Target, an Archaeoglobus transcriptional regulator of the BlaI/MecI/CopY family: MVKRRRVEIGEDISLFSPLEKRIMEYLWENPGSGVSEISNEIKAPLSSVAVTVDRLSESGYLEKKKERKGDRMRFVYYPTVSKTEAERKALEKILDALMEKFGDLVVDYFQRRSENGRR

Starting antibody Fv: VH: EVQLLQSGAELVRPGALVKLSCKASGFTITDYLIHWVKQRPEQGLEWFGWINPSTGITIYDPKFQGKASITADTSSNTAYLQLSSLTSEDTAVYYCAGKKLGPEGLAYWGQGTSVTVSS VL: DVLMTQTPLSLPVSLGDQASISCRSSQSLVDGNGNNYLEWYLQKPGQSPKLLIYKASNRYSGVPDRFSGSGSGTDFTLKISRVEAEDLGVYYCFQTFSTTDTFGGGTKLEIK

Predicted starting complex, target first:
């Protein structure tokens, strides 16, 4: 089951669950890795990693490919978004949540900051 | 209007180097995989590889590694195919094609660039 | 490399006929979740290829419903229920399951 990521006011925002984040961080540095490599390197159970990478692939965050490794075939995964893009999306979720909850106060706050200080 | 506009026809000599461009209009290439496809006169389609401009990840058909170099410049919204050590076998039309990240295929195709290698 | 074999190489038809084009892959294109990584393209004379079918059986937006894709694993079929003049050209299957993507050799749909 694919779950929506939640934005929480006053807390760290994340586009990904904790396990998803660890997997994505590994794959940004090691694109084209398989489940066994990810599981070993991030110290997470193989079955949890397998389910999670397939979920990320179905959600469009990873491209799933079949690769030859020696005489065997295996699935490997490539990120579809950069780390910078993921961080930007997380920020947008925070801003959207603030706008929904506080509306005009948020607009007023940023207008004052823009006028009084440099960004 | 979404489109991929490719650079103009090339007439070049054997051994030369050519760099073909593929400029996106109406969308941002970082939301797409950009594929390159070769078609020799009266022949079928041959896949060269793709680039994810957001991550910089590039995948090539091994037959064309060393012959082809695929790059992208996100600031100009343009993908590139560089061909080196040209021979008569490189005379072809070269297409770029965009796959939006997600389940669908190559939905957007450039008009093709004709490269003629002549002594 | 995944070898993609299309049959027939040429398919002469009369307008209004049903047409059927076969694509066979040297390796299975279905994953454990039932997804088939097979696409169909039409290239009309003098034009760029156009996407018709993705994931073996899903029509791309704007593609007429006389086009249907079927099959799973290694054997795939594209059917055209009533061929129109605008359907003439070369049809390609395309696999995206392997790290090296592969086109079939093409099937030319032409007037008898």
């Amino acid at each position: 089951m694919v779950k929506r990521r939640r934005v929480e006011i006053g807390e760290d925002i994340s586009l990904f669950s904790p396990l998803e984040k660890r997997i994505m961080e590994y794959l940004w540095e090691n694109p084209g890795s398989g489940v066994s490599e990810i599981s070993n390197e991030i110290k997470a159970p193989l079955s949890s990693v397998a389910v999670t990478v397939d979920r990320l692939s179905e959600s469009g965050y990873l491209e799933k490919k079949k690769e030859r490794k020696g005489d065997r075939m295996r699935f490997v995964y490539y990120p579809t978004v950069s780390k910078t893009e993921a961080e930007r999306k997380a920020l947008e979720k925070i801003l959207d949540a603030l706008m929904e909850k506080f509306g005009d106060l948020v607009v007023d706050y940023f207008q004052r900051r823009s006028e009084n200080g440099r960004r | 209007e979404v489109q991929l506009l490719q650079s103009g026809a090339e007439l070049v000599r054997p051994g030369a180097l050519v760099k073909l461009s593929c400029k996106a209009s109406g969308f941002t290439i970082t939301d797409y995989l950009i594929h390159w496809v070769k078609q020799r006169p009266e022949q079928g389609l041959e896949w060269f590889g793709w680039i994810n401009p957001s991550t910089g990840i590039t995948i090539y058909d091994p037959k064309f590694q060393g012959k082809a170099s695929i790059t992208a410049d996100t600031s100009s919204n343009t993908a590139y195919l560089q061909l080196s050590s040209l021979t008569s076998e490189d005379t072809a039309v070269y297409y770029c094609a965009g796959k939006k990240l997600g389940p669908e295929g190559l939905a957007y195709w450039g008009q093709g660039t004709s490269v003629t290698v002549s002594s | 490399d995944v070898l993609m074999t299309q049959t027939p190489l040429s398919l002469p038809v009369s307008l209004g006929d049903q047409a059927s084009i076969s694509c066979r892959s040297s390796q299975s294109l279905v994953d454990g979740n039932g997804n088939n990584y097979l696409e169909w393209y039409l290239q009309k004379p003098g034009q760029s290829p156009k996407l018709l079918i993705y994931k073996a059986s899903n029509r791309y937006s704007g593609v007429p419903d006389r086009f249907s894709g079927s099959g799973s694993g290694t054997d795939f079929t594209l059917k055209i229920s009533r061929v129109e003049a605008e359907d003439l050209g070369v049809y390609y299957c395309f696999q995206t399951f392997s790290t090296t993507d592969t086109f079939g050799g093409g099937t030319k749909l032409e007037i008898k």

The site comprised two target strands, around E63–E67 and M73–P79, the T80–S82 loop and neighbouring helices. Light-chain CDR-L3 hydrogen-bonded to the backbone of K66, while heavy-chain CDR-H2 lay over Y78–S82. Salt bridges joined heavy-chain K99 to E63, light-chain D31 to K64 and light-chain D101 to K65. Residues without a chain label belong to the target, and numbering is sequential along each chain. All structures and binding outcomes were computed, with no experimental measurement behind them. Each round modified the best design so far, called the template.

In round 1, light-chain N33->H and Y37->D ranked lower than the starting design. Both original residues had grazed K64, and light-chain N33 also lay near D54 and E58. The variant could not be placed reliably on the target, so its contacts offered no explanation.

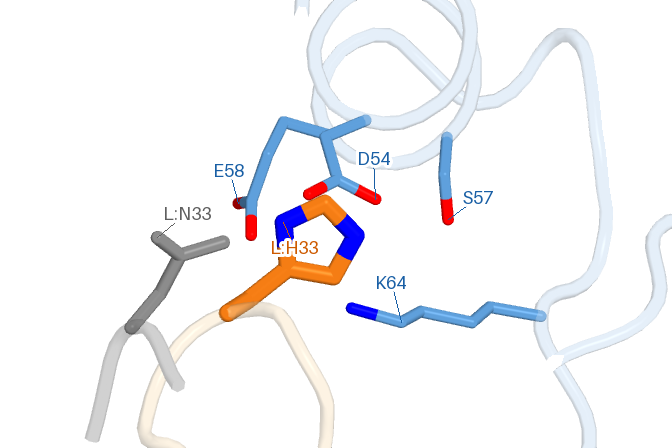
Light-chain N33->H overlaid on the earlier pose, with the old side chain gray, the new one orange and target D54, S57, E58 and K64 blue. Only one of the repeated predictions is pictured each time, with dashes for its possible hydrogen bonds; some don't hold up in repeat predictions, and the text doesn't count them.

Round 2 combined heavy-chain N52->G and S54->L and gave a predicted loss. The original residues had hydrogen-bonded to the backbones of T80 and S82, respectively. Neither replacement has a side chain able to do this, which may have mattered, but the new pose was too uncertain to tell.

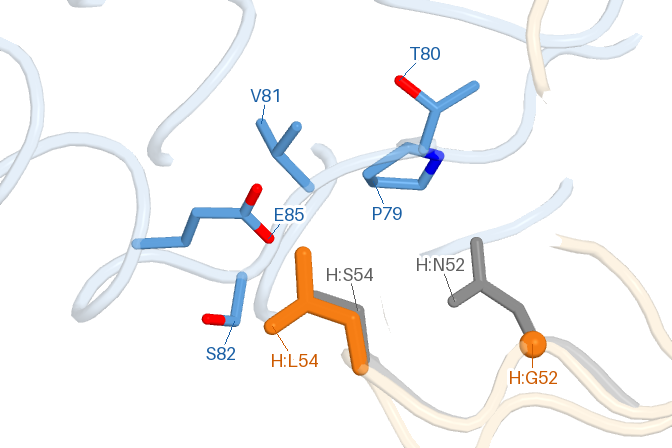
Heavy-chain N52->G and S54->L overlaid on the earlier pose beside target P79–S82 and E85.

Light-chain D31->S and S98->E, in round 3, were inferior by the score. The aspartate had paired with K64 and rested against F75, whereas light-chain S98 only brushed K65 and K66. No dependable pose emerged, although removal of the charge facing K64 was a plausible cost.

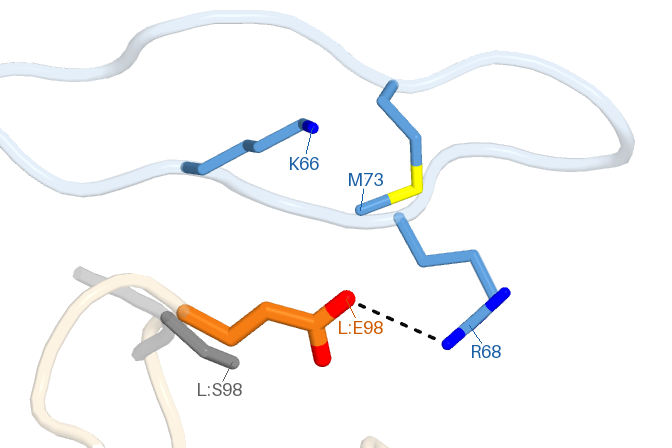
Light-chain S98->E with target K66, R68 and M73.

Round 4 introduced light-chain F97->I and S98->N, which came out ahead in the prediction. Isoleucine kept the backbone hydrogen bond to K66 and the packing against K66 and F75, so these contacts did not require an aromatic ring. The asparagine formed a backbone-mediated hydrogen bond with K65. Elsewhere, light-chain S28 gained a hydrogen bond to K66, and light-chain T99 lost its packing against K65. Neither substitution could be credited alone, and both entered the template.

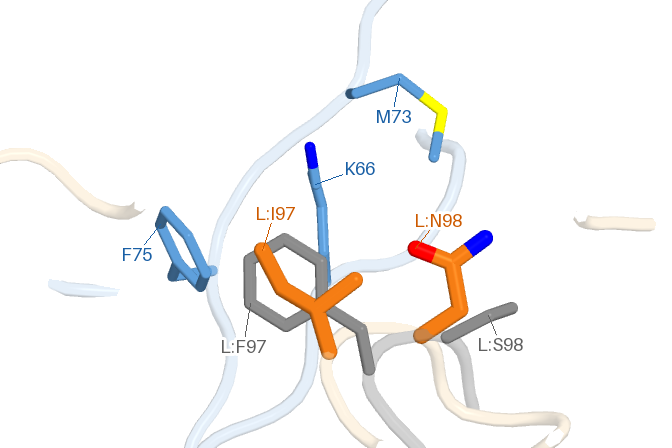
Light-chain F97->I and S98->N with target K66, M73 and F75.

In round 5, heavy-chain T30->R with light-chain D31->Y produced a large predicted loss. The threonine had made only marginal contact with T80 and E85, while the aspartate supplied the salt bridge to K64. A bulky, neutral tyrosine cannot replace that ion pair, but without a reliable pose this explanation remained tentative.

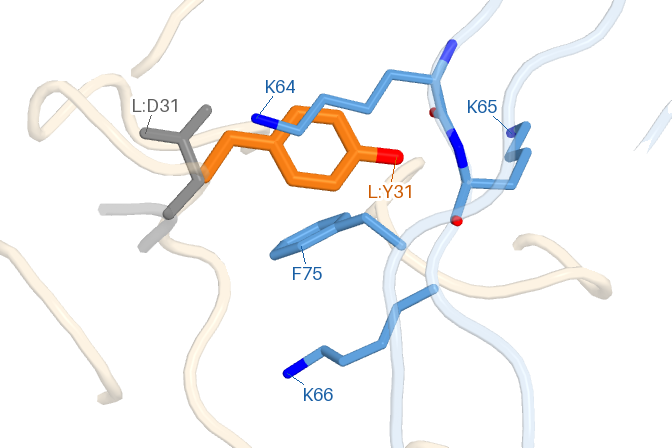
Light-chain D31->Y overlaid on the earlier pose beside target K64–K66 and F75.

Heavy-chain I57->L and light-chain T96->R were predicted to be deleterious in round 6. Leucine lay against Y78 as isoleucine had, and arginine retained the backbone hydrogen bond to K65 while adding a salt bridge to E63. The contacts did not account for the loss. Because E63 already had a partner in heavy-chain K99, another positive charge may have offered little.

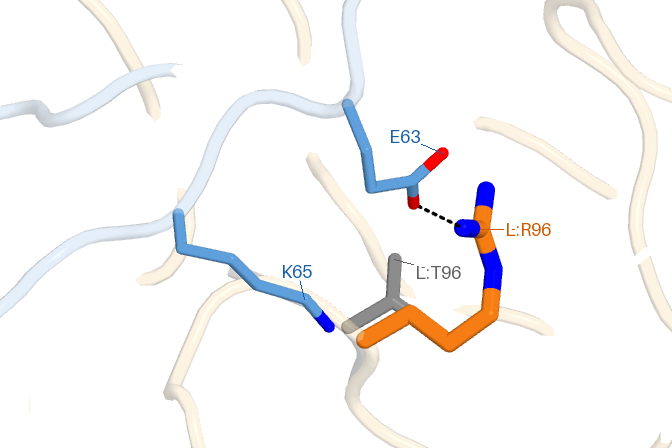
Light-chain T96->R with target E63 and K65.

Round 7, heavy-chain L101->I with light-chain N98->D, was predicted to be neutral and left the template unchanged. Isoleucine preserved the packing against T80, and aspartate preserved the backbone hydrogen bond to K65, consistent with replacements of similar size. Light-chain T99 regained packing against K65 as heavy-chain N52 lost it against T80.

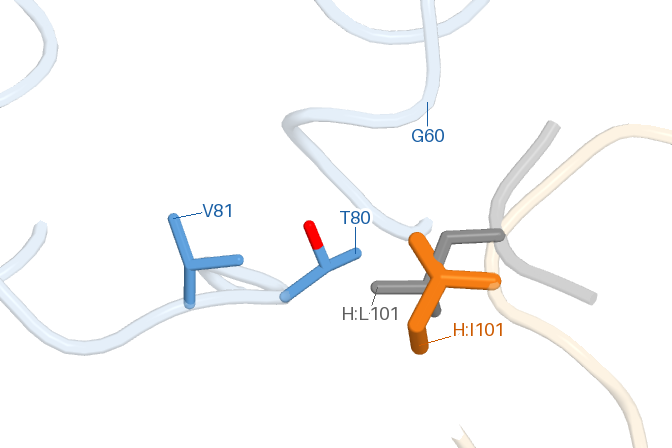
Heavy-chain L101->I with target G60, T80 and V81.

In round 8, heavy-chain P103->E and light-chain N98->T ranked higher and were carried forward. The proline had grazed E58, and the glutamate found no stable partner. Threonine gave up the hydrogen bond to K65 and only skimmed K65, K66 and M73. The bond from light-chain S28 to K66 also disappeared, as did a salt bridge from heavy-chain D31 to K89. The contacts therefore left this gain unexplained.

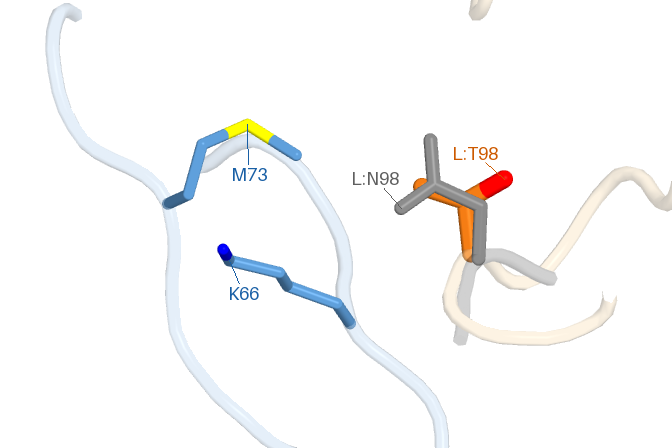
Light-chain N98->T with target K66 and M73.

Heavy-chain L33->W and T55->V came out behind in the prediction for round 9. Tryptophan kept the contact with E63 and reached T80, whereas valine touched V81 but lost the threonine's contact with T80. Heavy-chain N52 also stopped packing against T80, and light-chain N33 lost a hydrogen bond to D54. The larger ring may have disturbed the fit around T80, though the two effects were not separated.

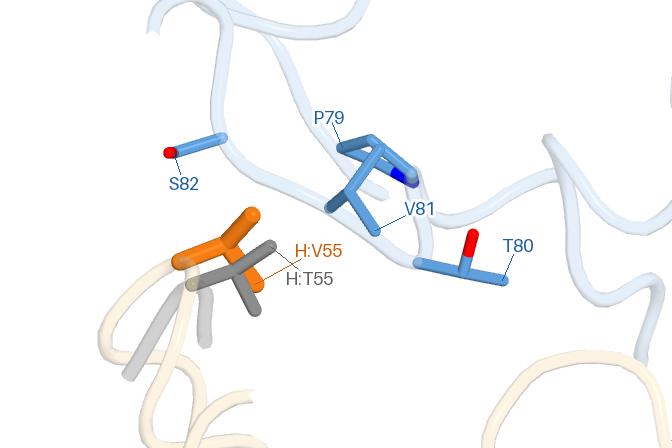
Heavy-chain T55->V with target P79–S82.

Round 10 paired heavy-chain N52->A with S54->Q and gave a large predicted gain, establishing a new template. Alanine surrendered the hydrogen bond to the T80 backbone but still packed against that residue. Glutamine kept the bond to the S82 backbone, and its longer side chain also lay along V81 and E85. Heavy-chain L33 gained contact with T80, and heavy-chain W50 with E63 and K65. Set against the glycine and leucine of round 2, this suggested that a methyl group together with a long polar side chain let the heavy chain settle closer.

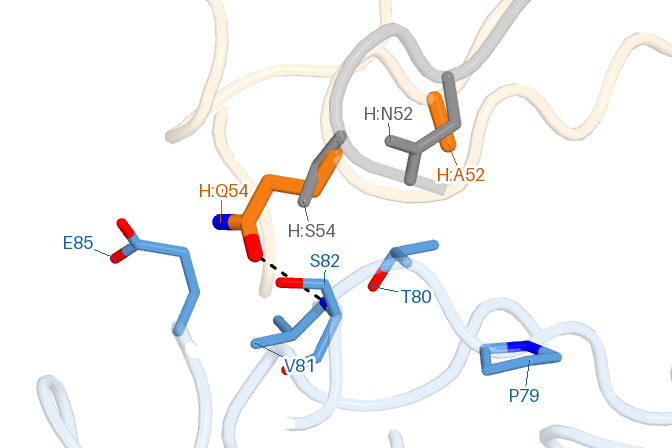
Heavy-chain N52->A and S54->Q with target P79–S82 and E85.

In round 11, heavy-chain L33->V and light-chain I97->L were inferior to that template by the score. The shorter valine still met E63 but no longer reached T80, while the light-chain leucine reproduced the contacts with K66 and F75. Lost reach was the more visible explanation, although altered branching in the light chain could also have contributed.

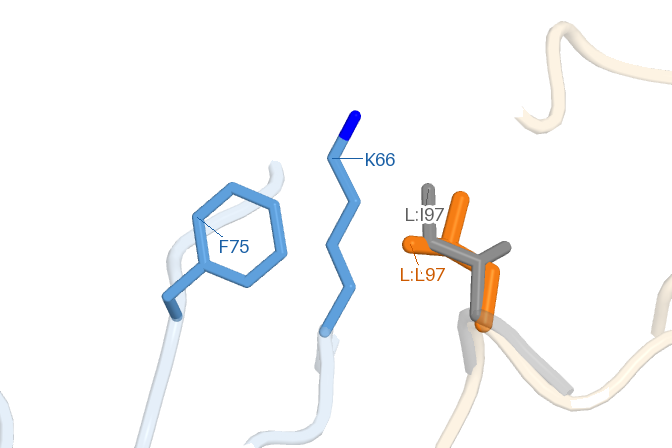
Light-chain I97->L with target K66 and F75.

Heavy-chain T55->I and the light-chain reversion I97->F ranked far lower in round 12. The threonine had hydrogen-bonded to the P79 backbone and fitted against P79–V81, and the variant had no trustworthy pose. Phenylalanine had earlier been accommodated beside K66 and F75, which pointed tentatively to the exchange of threonine's hydroxyl for nonpolar bulk.

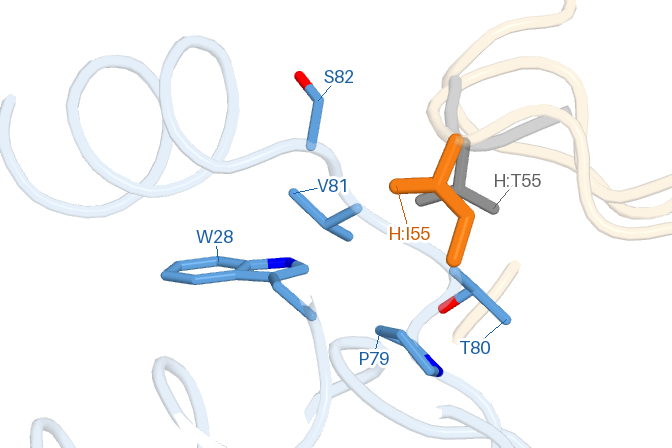
Heavy-chain T55->I overlaid on the earlier pose beside target W28 and P79–S82.

Round 13 tested light-chain Q27->L and T99->L, with a predicted loss. The first leucine turned a glancing contact with M73 into packing. The second kept the backbone bond to K66 and added packing against K65 and Y78. These contacts did not explain the result, but showed that extra nonpolar contact need not improve a design.

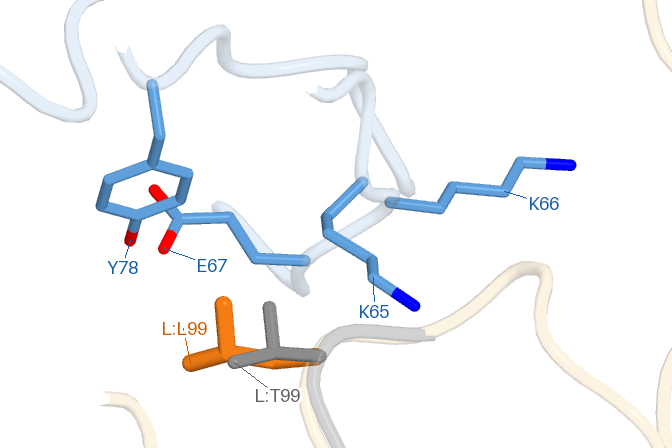
Light-chain T99->L with target K65–E67 and Y78.

In round 14, heavy-chain G102->L and light-chain T98->D were predicted to be strongly deleterious. Where glycine had skirted S57–G60, leucine pressed against S59, and the adjacent heavy-chain L101 lost contact with G60. Aspartate restored a backbone hydrogen bond to K65, but heavy-chain D31 now lay near the similarly charged E85. Since the same light-chain aspartate had been tolerated in round 7, the likelier cause was losing glycine's small size or backbone freedom in CDR-H3.

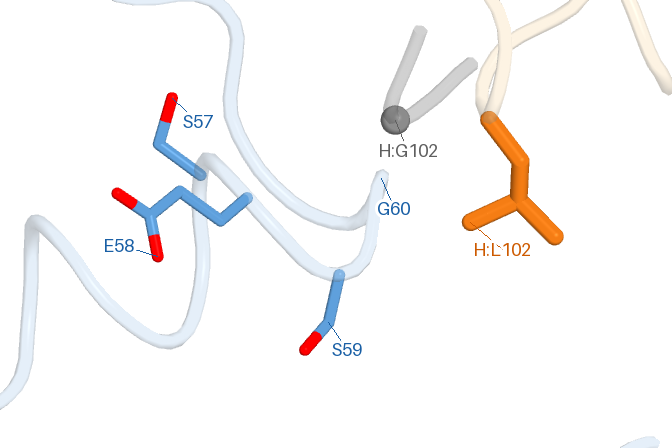
Heavy-chain G102->L with target S57–G60.

Heavy-chain I57->M with light-chain D31->L came out far behind in the prediction for round 15. Methionine retained contact with P31 and Y78 but not P79. Leucine lay against K64 and F75 without the salt bridge. Heavy-chain Q54 and T55 both lost their hydrogen bonds to the target backbone, and heavy-chain D31 again approached E85. A loosened CDR-H2 and the missing charge may both have contributed.

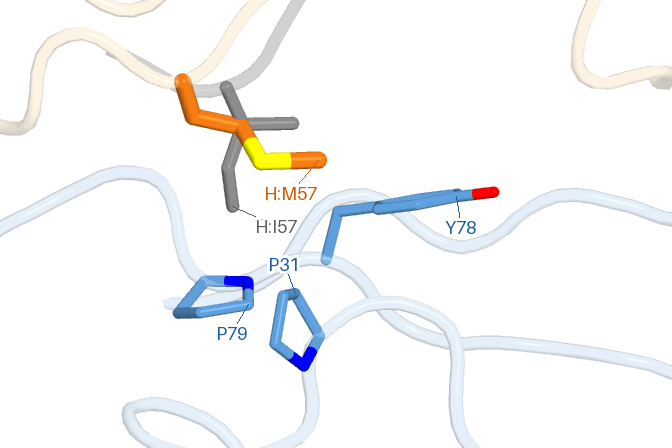
Heavy-chain I57->M with target P31, Y78 and P79.

In round 16, light-chain D31->E and D101->S ranked about level with the template and were not retained. Glutamate preserved the K64 salt bridge and the F75 packing, supporting the inference that charge mattered more than length there. Serine gave up the salt bridge to K65. Light-chain T99 gained a hydrogen bond to E67, perhaps offsetting this and the lost contacts of heavy-chain W50 with K65 and light-chain N33 with D54.

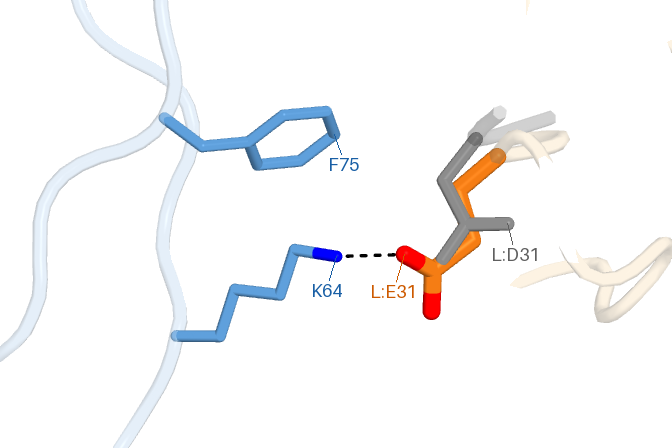
Light-chain D31->E with target K64 and F75.

Round 17, heavy-chain L33->D with light-chain S28->R, gave a large predicted loss. The leucine had rested against E63 and T80, while the serine scarcely reached K66. The variant could not be positioned with confidence, but a carboxylate next to E63 would be expected to replace packing with repulsion.

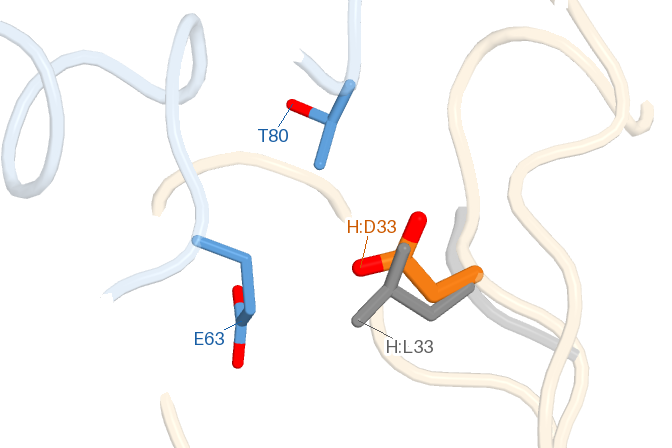
Heavy-chain L33->D overlaid on the earlier pose beside target E63 and T80.

The best design overall was the template from round 10: VH: EVQLLQSGAELVRPGALVKLSCKASGFTITDYLIHWVKQRPEQGLEWFGWIAPQTGITIYDPKFQGKASITADTSSNTAYLQLSSLTSEDTAVYYCAGKKLGEEGLAYWGQGTSVTVSS VL: DVLMTQTPLSLPVSLGDQASISCRSSQSLVDGNGNNYLEWYLQKPGQSPKLLIYKASNRYSGVPDRFSGSGSGTDFTLKISRVEAEDLGVYYCFQTITTTDTFGGGTKLEIK

It carried heavy-chain N52->A, S54->Q and P103->E, and light-chain F97->I and S98->T. It ranked far higher than the starting design, and its interface was predicted with confidence.

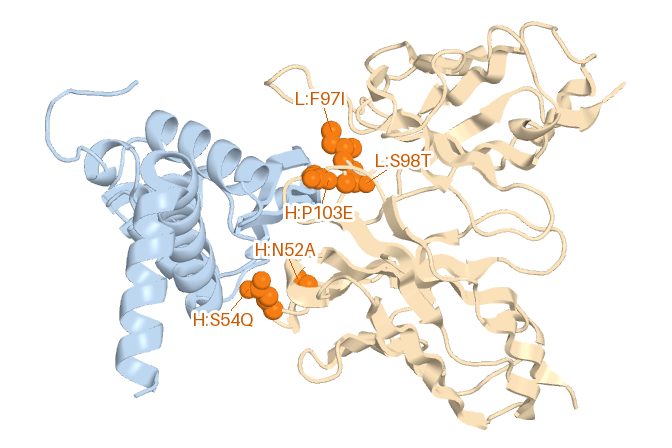
The final complex, with the target pale blue, the binder pale orange and side chains that differ from the start shown as orange spheres.

Against the target's Y78–S82 stretch, the predictions favored a closely fitted CDR-H2: small heavy-chain A52 paired with long, polar Q54, a hydroxyl at heavy-chain T55, and nonpolar heavy-chain W50, I57 and I59 around Y78. Medium-sized aliphatic side chains at heavy-chain L33 and L101 covered T80. Along E63–K66, they favored complementary charges, with heavy-chain K99 (never varied) facing E63 and an acid at light-chain position 31 facing K64. The salt bridge from light-chain D101 appeared more dispensable. Light-chain T96, I97 and T99 held this strand through backbone hydrogen bonds, with the isoleucine also packing against F75.

Because substitutions came in pairs, individual preferences remained inferences. The predictions argued against removing the acid at light-chain 31, shortening, enlarging or acidifying heavy-chain L33, making heavy-chain T55 nonpolar, exchanging heavy-chain I57 for leucine or methionine, and adding bulk at heavy-chain G102.